# Fitting a minibinder to a DUF930 protein

A phenylalanine juts from a helix of our target, a DUF930 domain-containing protein from Hyphomicrobiales. Around it lies a mix of greasy and charged side chains, which a 63-residue minibinder meets with its N-terminal loop and its first and third helices.

The target sequence: MEPNTRLEQICDFEAMKRIKQDTGKFADRAKSDITVRPQHKGHTLTVNGGAFRADGRWFELSFVCKGTPDHLHVTAFKYKIGKQIPQTKWSELGLWR

The starting binder: MNFTEDDLEFMNSMWDLLDKIERGKASPSEKKALKIAKAQAKKTGNEELYEFFKELIKRIYKN

This is the structural model for those sequences.
Amino acid sequence: MEPNTRLEQICDFEAMKRIKQDTGKFADRAKSDITVRPQHKGHTLTVNGGAFRADGRWFELSFVCKGTPDHLHVTAFKYKIGKQIPQTKWSELGLWR
Amino acid sequence: MNFTEDDLEFMNSMWDLLDKIERGKASPSEKKALKIAKAQAKKTGNEELYEFFKELIKRIYKN
């Protein structure tokens, strides 16, 4: 698997884990590239146009995620949940119920 | 958490299969493959990954 793809996967999973820990919501999908392409710099992934799904609703998600050089372990993570994404925008953004 | 490359390949396959299931396009054999893939995650020893997909699958079949 491509190293940047590895980092995206572990970071998306970390986001879902942290959201459950902090809010109690079971985030069952995360997408990093809804409106803005993820930015890779070395072993740091910055996501400013992401979203997560919980209980049939989508919410804006941004995060900064740092991994080990092999991109198999998350060493630092912080995130911010934005507003709920209106259902009228889901099709345009590639989201679904 | 520590992942192996096998864990990441497994995760990628699971997301693809779950997409089919959620869109109502999964055959009975594809739904069965999800249960087999869950069992493989347990075998790899990544407990957190296994528990996540176990809970997700449980929610899918509850609905």

Every structure and every change in binding here is a computer prediction, with nothing measured. Each candidate is compared with the parent sequence, the best design so far, and its mutations carry forward only if it becomes the new parent. Mutated residues belong to the binder, and the partners they touch belong to the target.

## 1. N2R and M11L

N2 hydrogen-bonds to target H73, and M11 rests on that phenylalanine, target F13. Do N2R and M11L leave predicted binding intact? Yes, essentially untouched, so the parent stays. R2 only grazes L72 and H73, and L11 just reaches Q9, suggesting that neither original contact is essential.

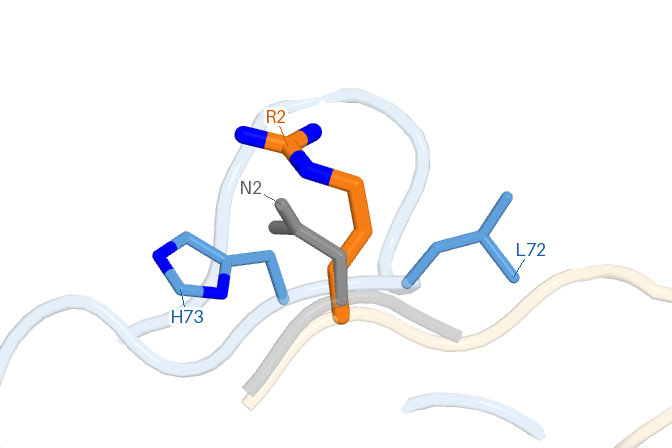
N2R beside target L72 and H73, with the old side chain gray, the new one orange and target residues blue. Here and below, any dashes link polar atoms that lie close in one sampled model; the text counts only contacts that most of the models share.

## 2. N12S, E22D and E48D

N12 touches target M1 and Q9, E22 bonds to R53 and W96, and E48 pairs with K17. Would you expect N12S, E22D and E48D to loosen the binder's hold? No, the modelled hold is about the same. S12 nearly loses contact, but both shorter acids keep their salt bridges and D22 adds one to R29, which may compensate.

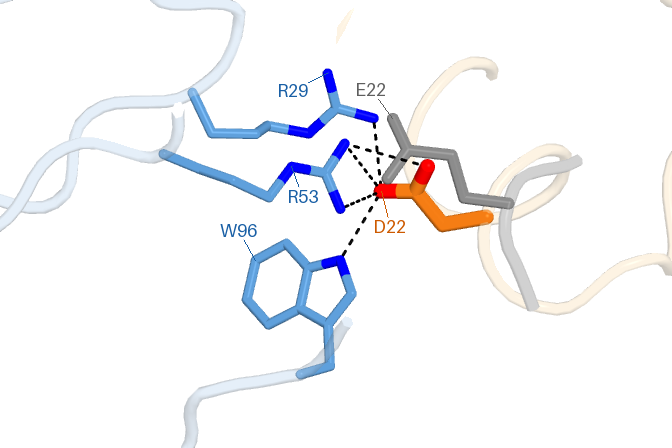
E22D with target R29, R53 and W96.

## 3. F3M and L8I

F3 lies against target I10 and F13, with a backbone hydrogen bond to L72, while L8 nestles among target M1, R6, I10 and L72. Do F3M and L8I make a better binder? No, a worse one is predicted. I8 keeps leucine's neighbours, but M3 retains only F13, so a less secure N-terminal loop is a plausible cause.

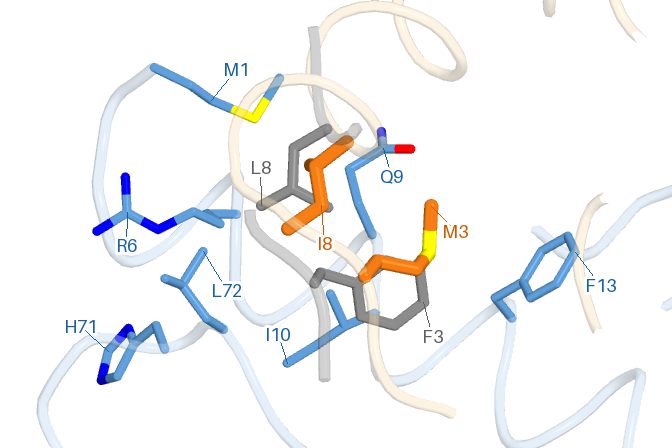
L8I and F3M among target R6, I10, F13 and L72.

## 4. L8E, E22R and L56A

L8 covers target I10 and L72, E22 pairs with R53, and L56 touches F26 and D28. Does binding survive L8E, E22R and L56A intact? No, the model says it suffers. E8 gains a salt bridge to R6 but leaves I10 and L72, R22 pairs with D28 but crowds positive R53, and A56 keeps only F26. The new bridges apparently cannot repay these costs.

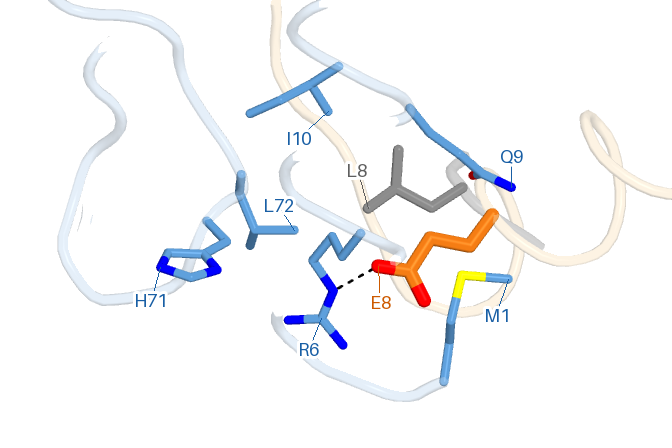
L8E near target M1, R6, I10 and L72.

## 5. E48Y, F52Y and E55P

On the binder's third helix, E48 pairs with target K17, F52 contacts F13, M16 and F26, and E55 leans on F26. Should E48Y, F52Y and E55P loosen the grip? Yes, the predicted grip loosens. The K17 bridge disappears, and Y52 trades F26 for a hydrogen bond to A27's backbone. Either could hurt, and proline may also strain the helix.

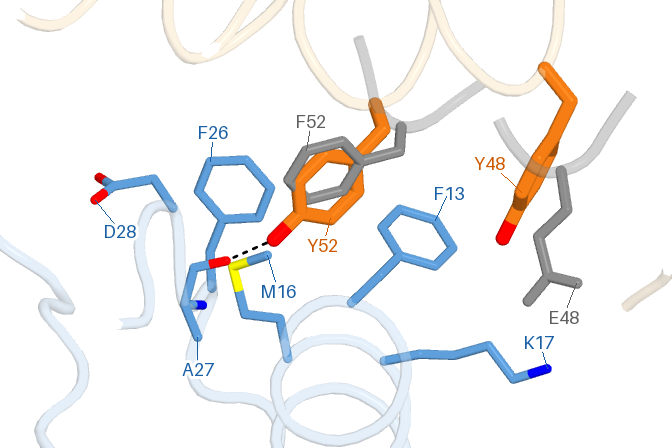
F52Y and E48Y with target F13, K17, F26 and A27.

## 6. F3L and D19P

F3 spans target I10 and F13, and D19 forms a salt bridge with R29. Do F3L and D19P improve the binder? No, computed binding is worse. L3 keeps I10 but loses F13 and the backbone bond to L72, while P19 touches W96 in place of R29. Those losses, or a proline within the first helix, could be responsible.

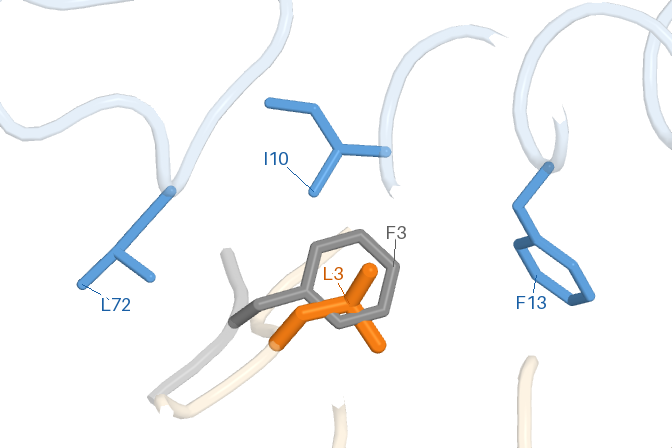
F3L beside target I10, F13 and L72.

## 7. E9D, R23F and F52G

E9 touches target M1, R23 lies on W96, and F52 sits among F13, M16 and F26. Do E9D, R23F and F52G preserve binding? No, they are predicted to impair it severely. F23 still meets W96, but D9 and G52 hardly reach the target. The gap left by F52's ring is the likeliest cause, though it is not tested alone.

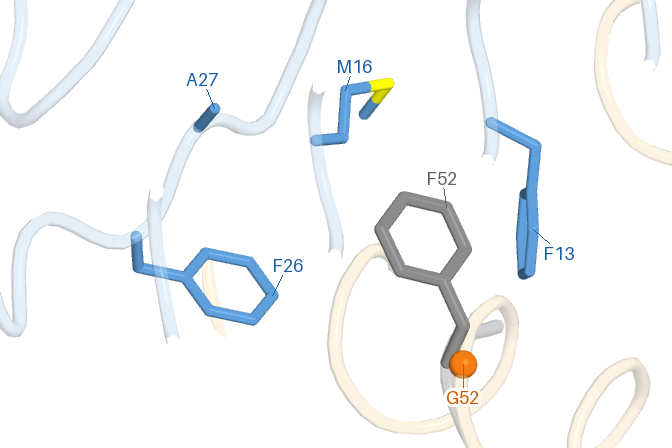
F52G with target F13, M16 and F26.

## 8. E5I and L56E

E5 pairs with target R6 and touches L72, while L56 rests against F26 and D28. Would you expect E5I and L56E to weaken the hold? No, the modelled hold tightens, and this becomes the parent sequence. I5 lies against R6 and L72, and E56 keeps F26 while forming a salt bridge with R29. Either the greasier contact or the new charge pair could explain the gain.

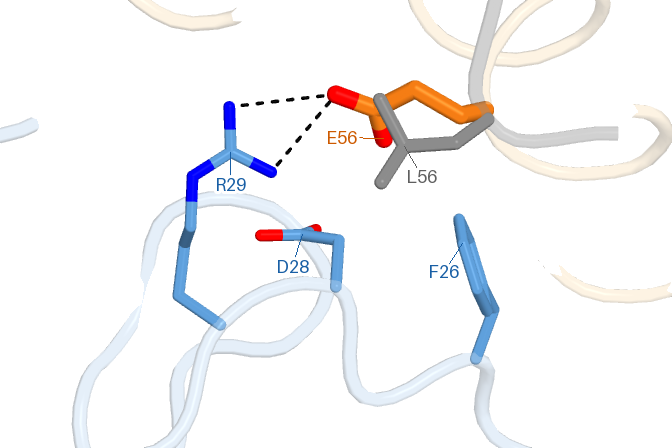
L56E beside target F26, D28 and R29.

## 9. E55R

E55 leans on target F26. Does E55R make this a better binder? No, a far worse one, by prediction. R55 still touches F26 but brings its positive charge close to target K20, and binder residues F52 and E56 both lose F26. Repulsion probably unsettles the third helix's packing.

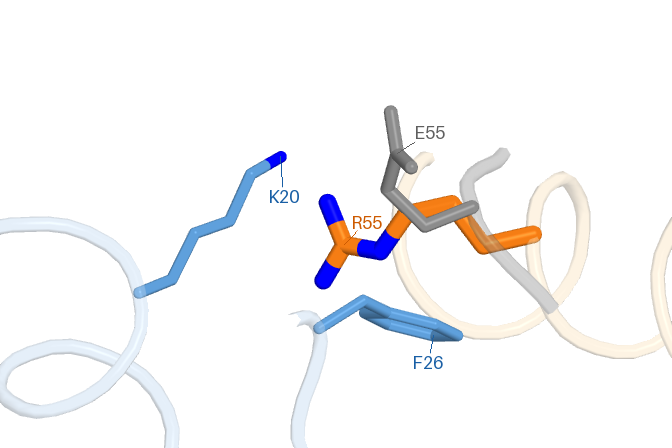
E55R with target K20 and F26.

## 10. E48D

E48 lies against target K17 and forms a salt bridge with it. Does E48D leave binding intact? Yes, and predicted binding improves, so D48 joins the parent sequence. The bridge persists, and far away binder F3 regains its backbone bond to L72. The local contacts do not explain the gain, which was absent when E48D had company in candidate 2.

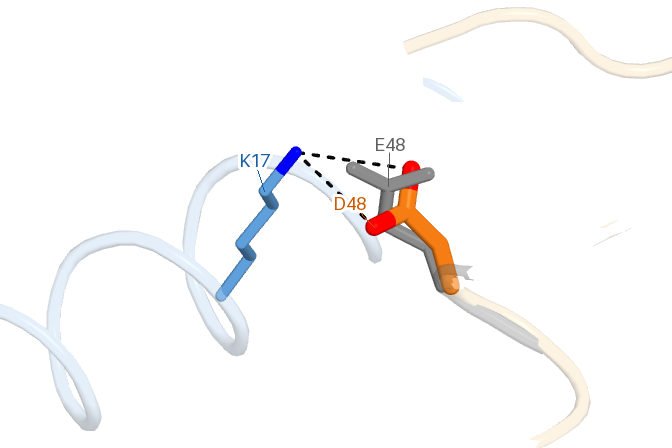
E48D beside target K17.

## 11. W15L and E22S

W15 touches target F13 and R29, and E22 pairs with R29 and R53. Would W15L and E22S loosen the hold? No, the computed hold barely changes, and the parent stays. L15 keeps only R29, and S22 has no lasting partner. New contacts between binder L8 and target Q9 may offset the losses.

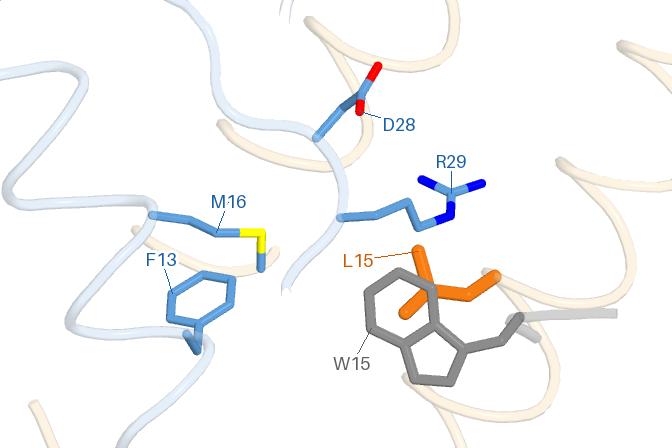
W15L near target F13 and R29.

## 12. N2D, F3L and F10M

N2 hydrogen-bonds to target H73, F3 engages I10, F13 and L72, and binder F10 has no regular partner. Do N2D, F3L and F10M yield a better binder? No, the prediction is worse. D2 keeps H73 and M10 stays out of contact, but L3 merely brushes the target. Losing the aromatic ring again looks costly.

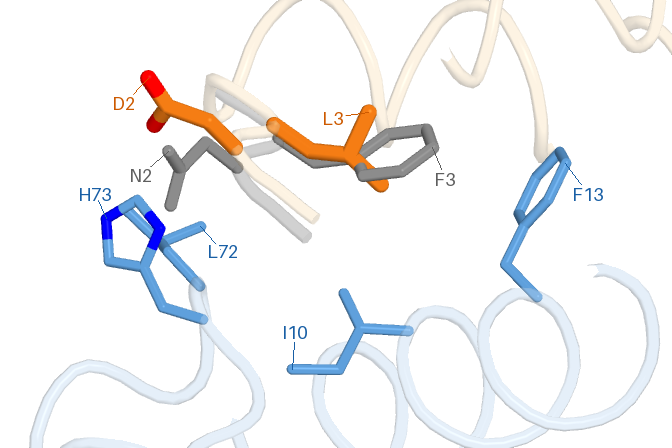
F3L and N2D with target I10, F13, L72 and H73.

## 13. N12T, L18Q and F52W

N12 contacts target M1 and Q9, L18 skims R29, and F52 meets F13, F26 and D28. Is binding intact after N12T, L18Q and F52W? Yes, much the same in the model, so the parent stands. W52 keeps the same partners, suggesting room for a larger ring. Q18 hydrogen-bonds to R29, R53 and D28's backbone, perhaps balancing T12's faded contacts and bonds lost by the binder's loop.

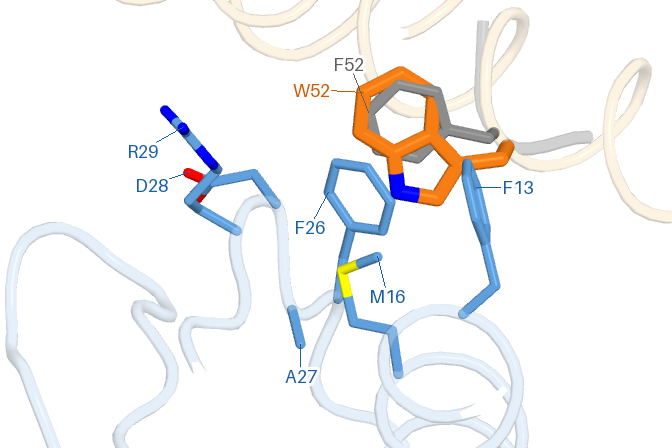
F52W among target F13, F26 and D28.

## 14. N2R, W15L and E22S

N2 bonds to target H73, W15 touches F13 and R29, and E22 bridges to R29 and R53. Would you expect N2R, W15L and E22S to slacken the grip? No, the predicted grip tightens, and all three enter the parent sequence. R2 rests on H73, L15 keeps R29, S22 is unengaged, and binder M1 gains a backbone hydrogen bond to H73. Only N2R separates this from candidate 11, so arginine seems to help here, perhaps by reseating the loop, although candidate 1 showed no gain with it.

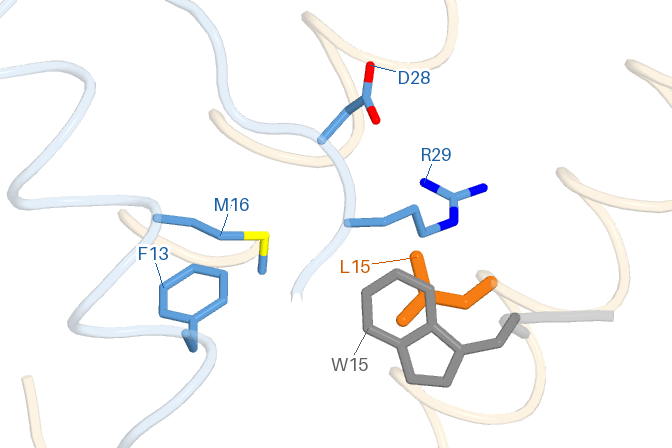
W15L with target F13, M16, D28 and R29.

## 15. I36S and F52Y

I36, on the binder's second helix, makes no sustained target contact, while F52 meets F13, M16, F26 and D28. Do I36S and F52Y make a better binder? No, a far worse one is predicted. Y52 leaves F13, shifts toward K17 and K20, and again bonds to A27's backbone. Its hydroxyl may pull the ring out of place, though S36 could also weaken the binder's fold.

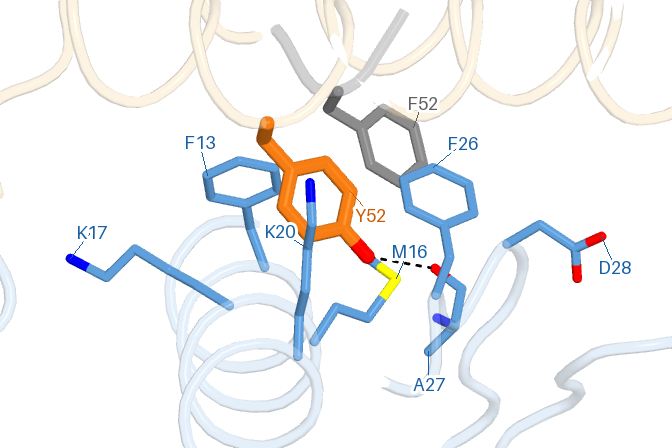
F52Y among target F13, K17, K20, F26 and A27.

## 16. M11L and E56L

M11 touches target Q9 and F13, while E56 contacts F26 and pairs with R29, close to negative D28. Do M11L and E56L leave binding intact? Yes, and computed binding improves, making this the parent sequence. L11 keeps F13, L56 keeps F26, and binder R59 gains a salt bridge to target D55. Relief from repulsion may help, which would suggest that candidate 8 owed its gain to E5I, but neither candidate separates its mutations.

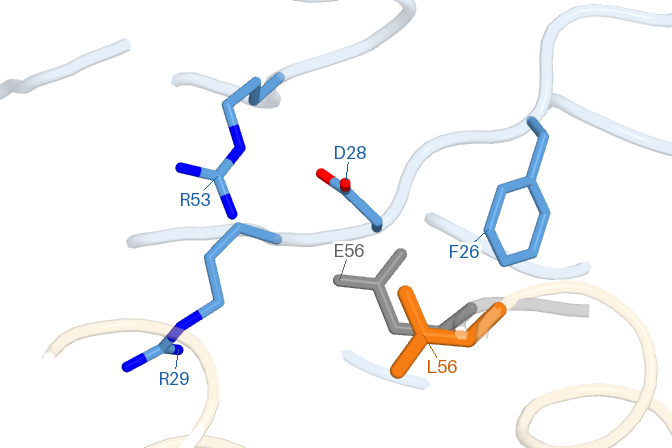
E56L beside target F26, D28 and R29.

## 17. L8W, F52W and E55F

L8 fits against target M1, R6 and I10, F52 against F13, M16, F26 and D28, and E55 against F26. Would L8W, F52W and E55F loosen the hold? Yes, drastically in the prediction. The binder cannot be placed reliably, so there are no new contacts to read. The added bulk may not fit, although F52W was tolerated in candidate 13.

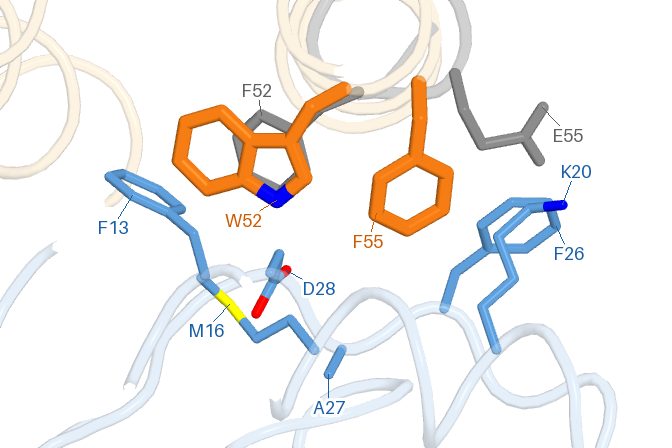
F52W and E55F with target F13, M16, K20 and F26.

## 18. R2N and L8Y

R2 now pairs with target D70 and rests on H73, while L8 touches target M1, R6 and I10. Do R2N and L8Y improve the binder? No, modelled binding is far worse. N2 hydrogen-bonds to H73 but lacks the D70 bridge, and Y8 exchanges I10 for Q9 and L72. The lost charge pair and an oversized ring may both contribute.

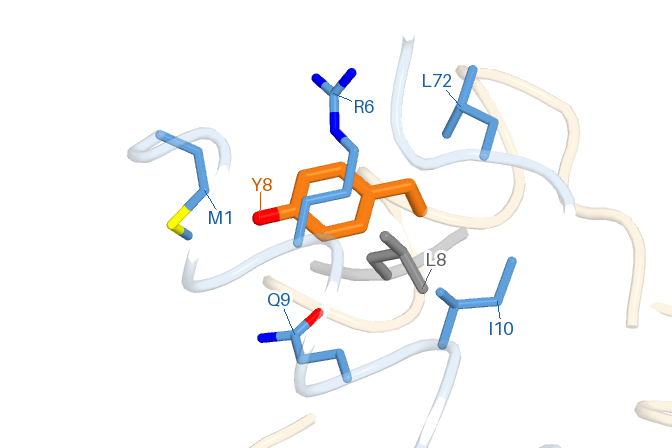
L8Y among target M1, R6, Q9, I10 and L72.

## What this target wants

The best design is candidate 16: MRFTIDDLEFLNSMLDLLDKISRGKASPSEKKALKIAKAQAKKTGNEDLYEFFKELIKRIYKN

It carries N2R, E5I, M11L, W15L, E22S and E48D. Its interface is modelled with confidence, and it is predicted to bind far better than the start.

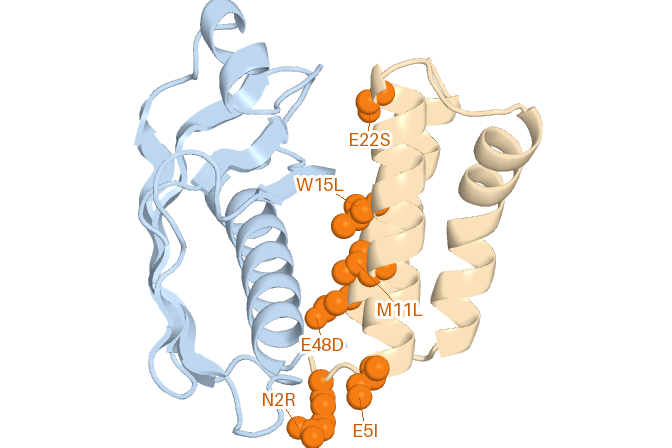
The final complex, with the target pale blue, the binder pale orange and side chains that differ from the start as orange spheres.

The predictions favor hydrophobic cover for target I10, F13, M16 and F26, centred on binder F3, L8 and F52 and flanked by leucines at 11, 49 and 56. Every candidate that replaces F3 or L8 fares worse, as does each with glycine or tyrosine at 52, although all carry other mutations too.

Around this core, they favor complementary charges on the binder: R2 near target D70, D19 near R29, D48 near K17 and R59 near D55. Binder position 5 accepts isoleucine, and positions 12, 15 and 22 tolerate smaller side chains.

The clearest thing to avoid is arginine at binder position 55, beside target K20. With less certainty, the predictions also argue against large aromatic rings at position 8 and prolines in the contacting helices.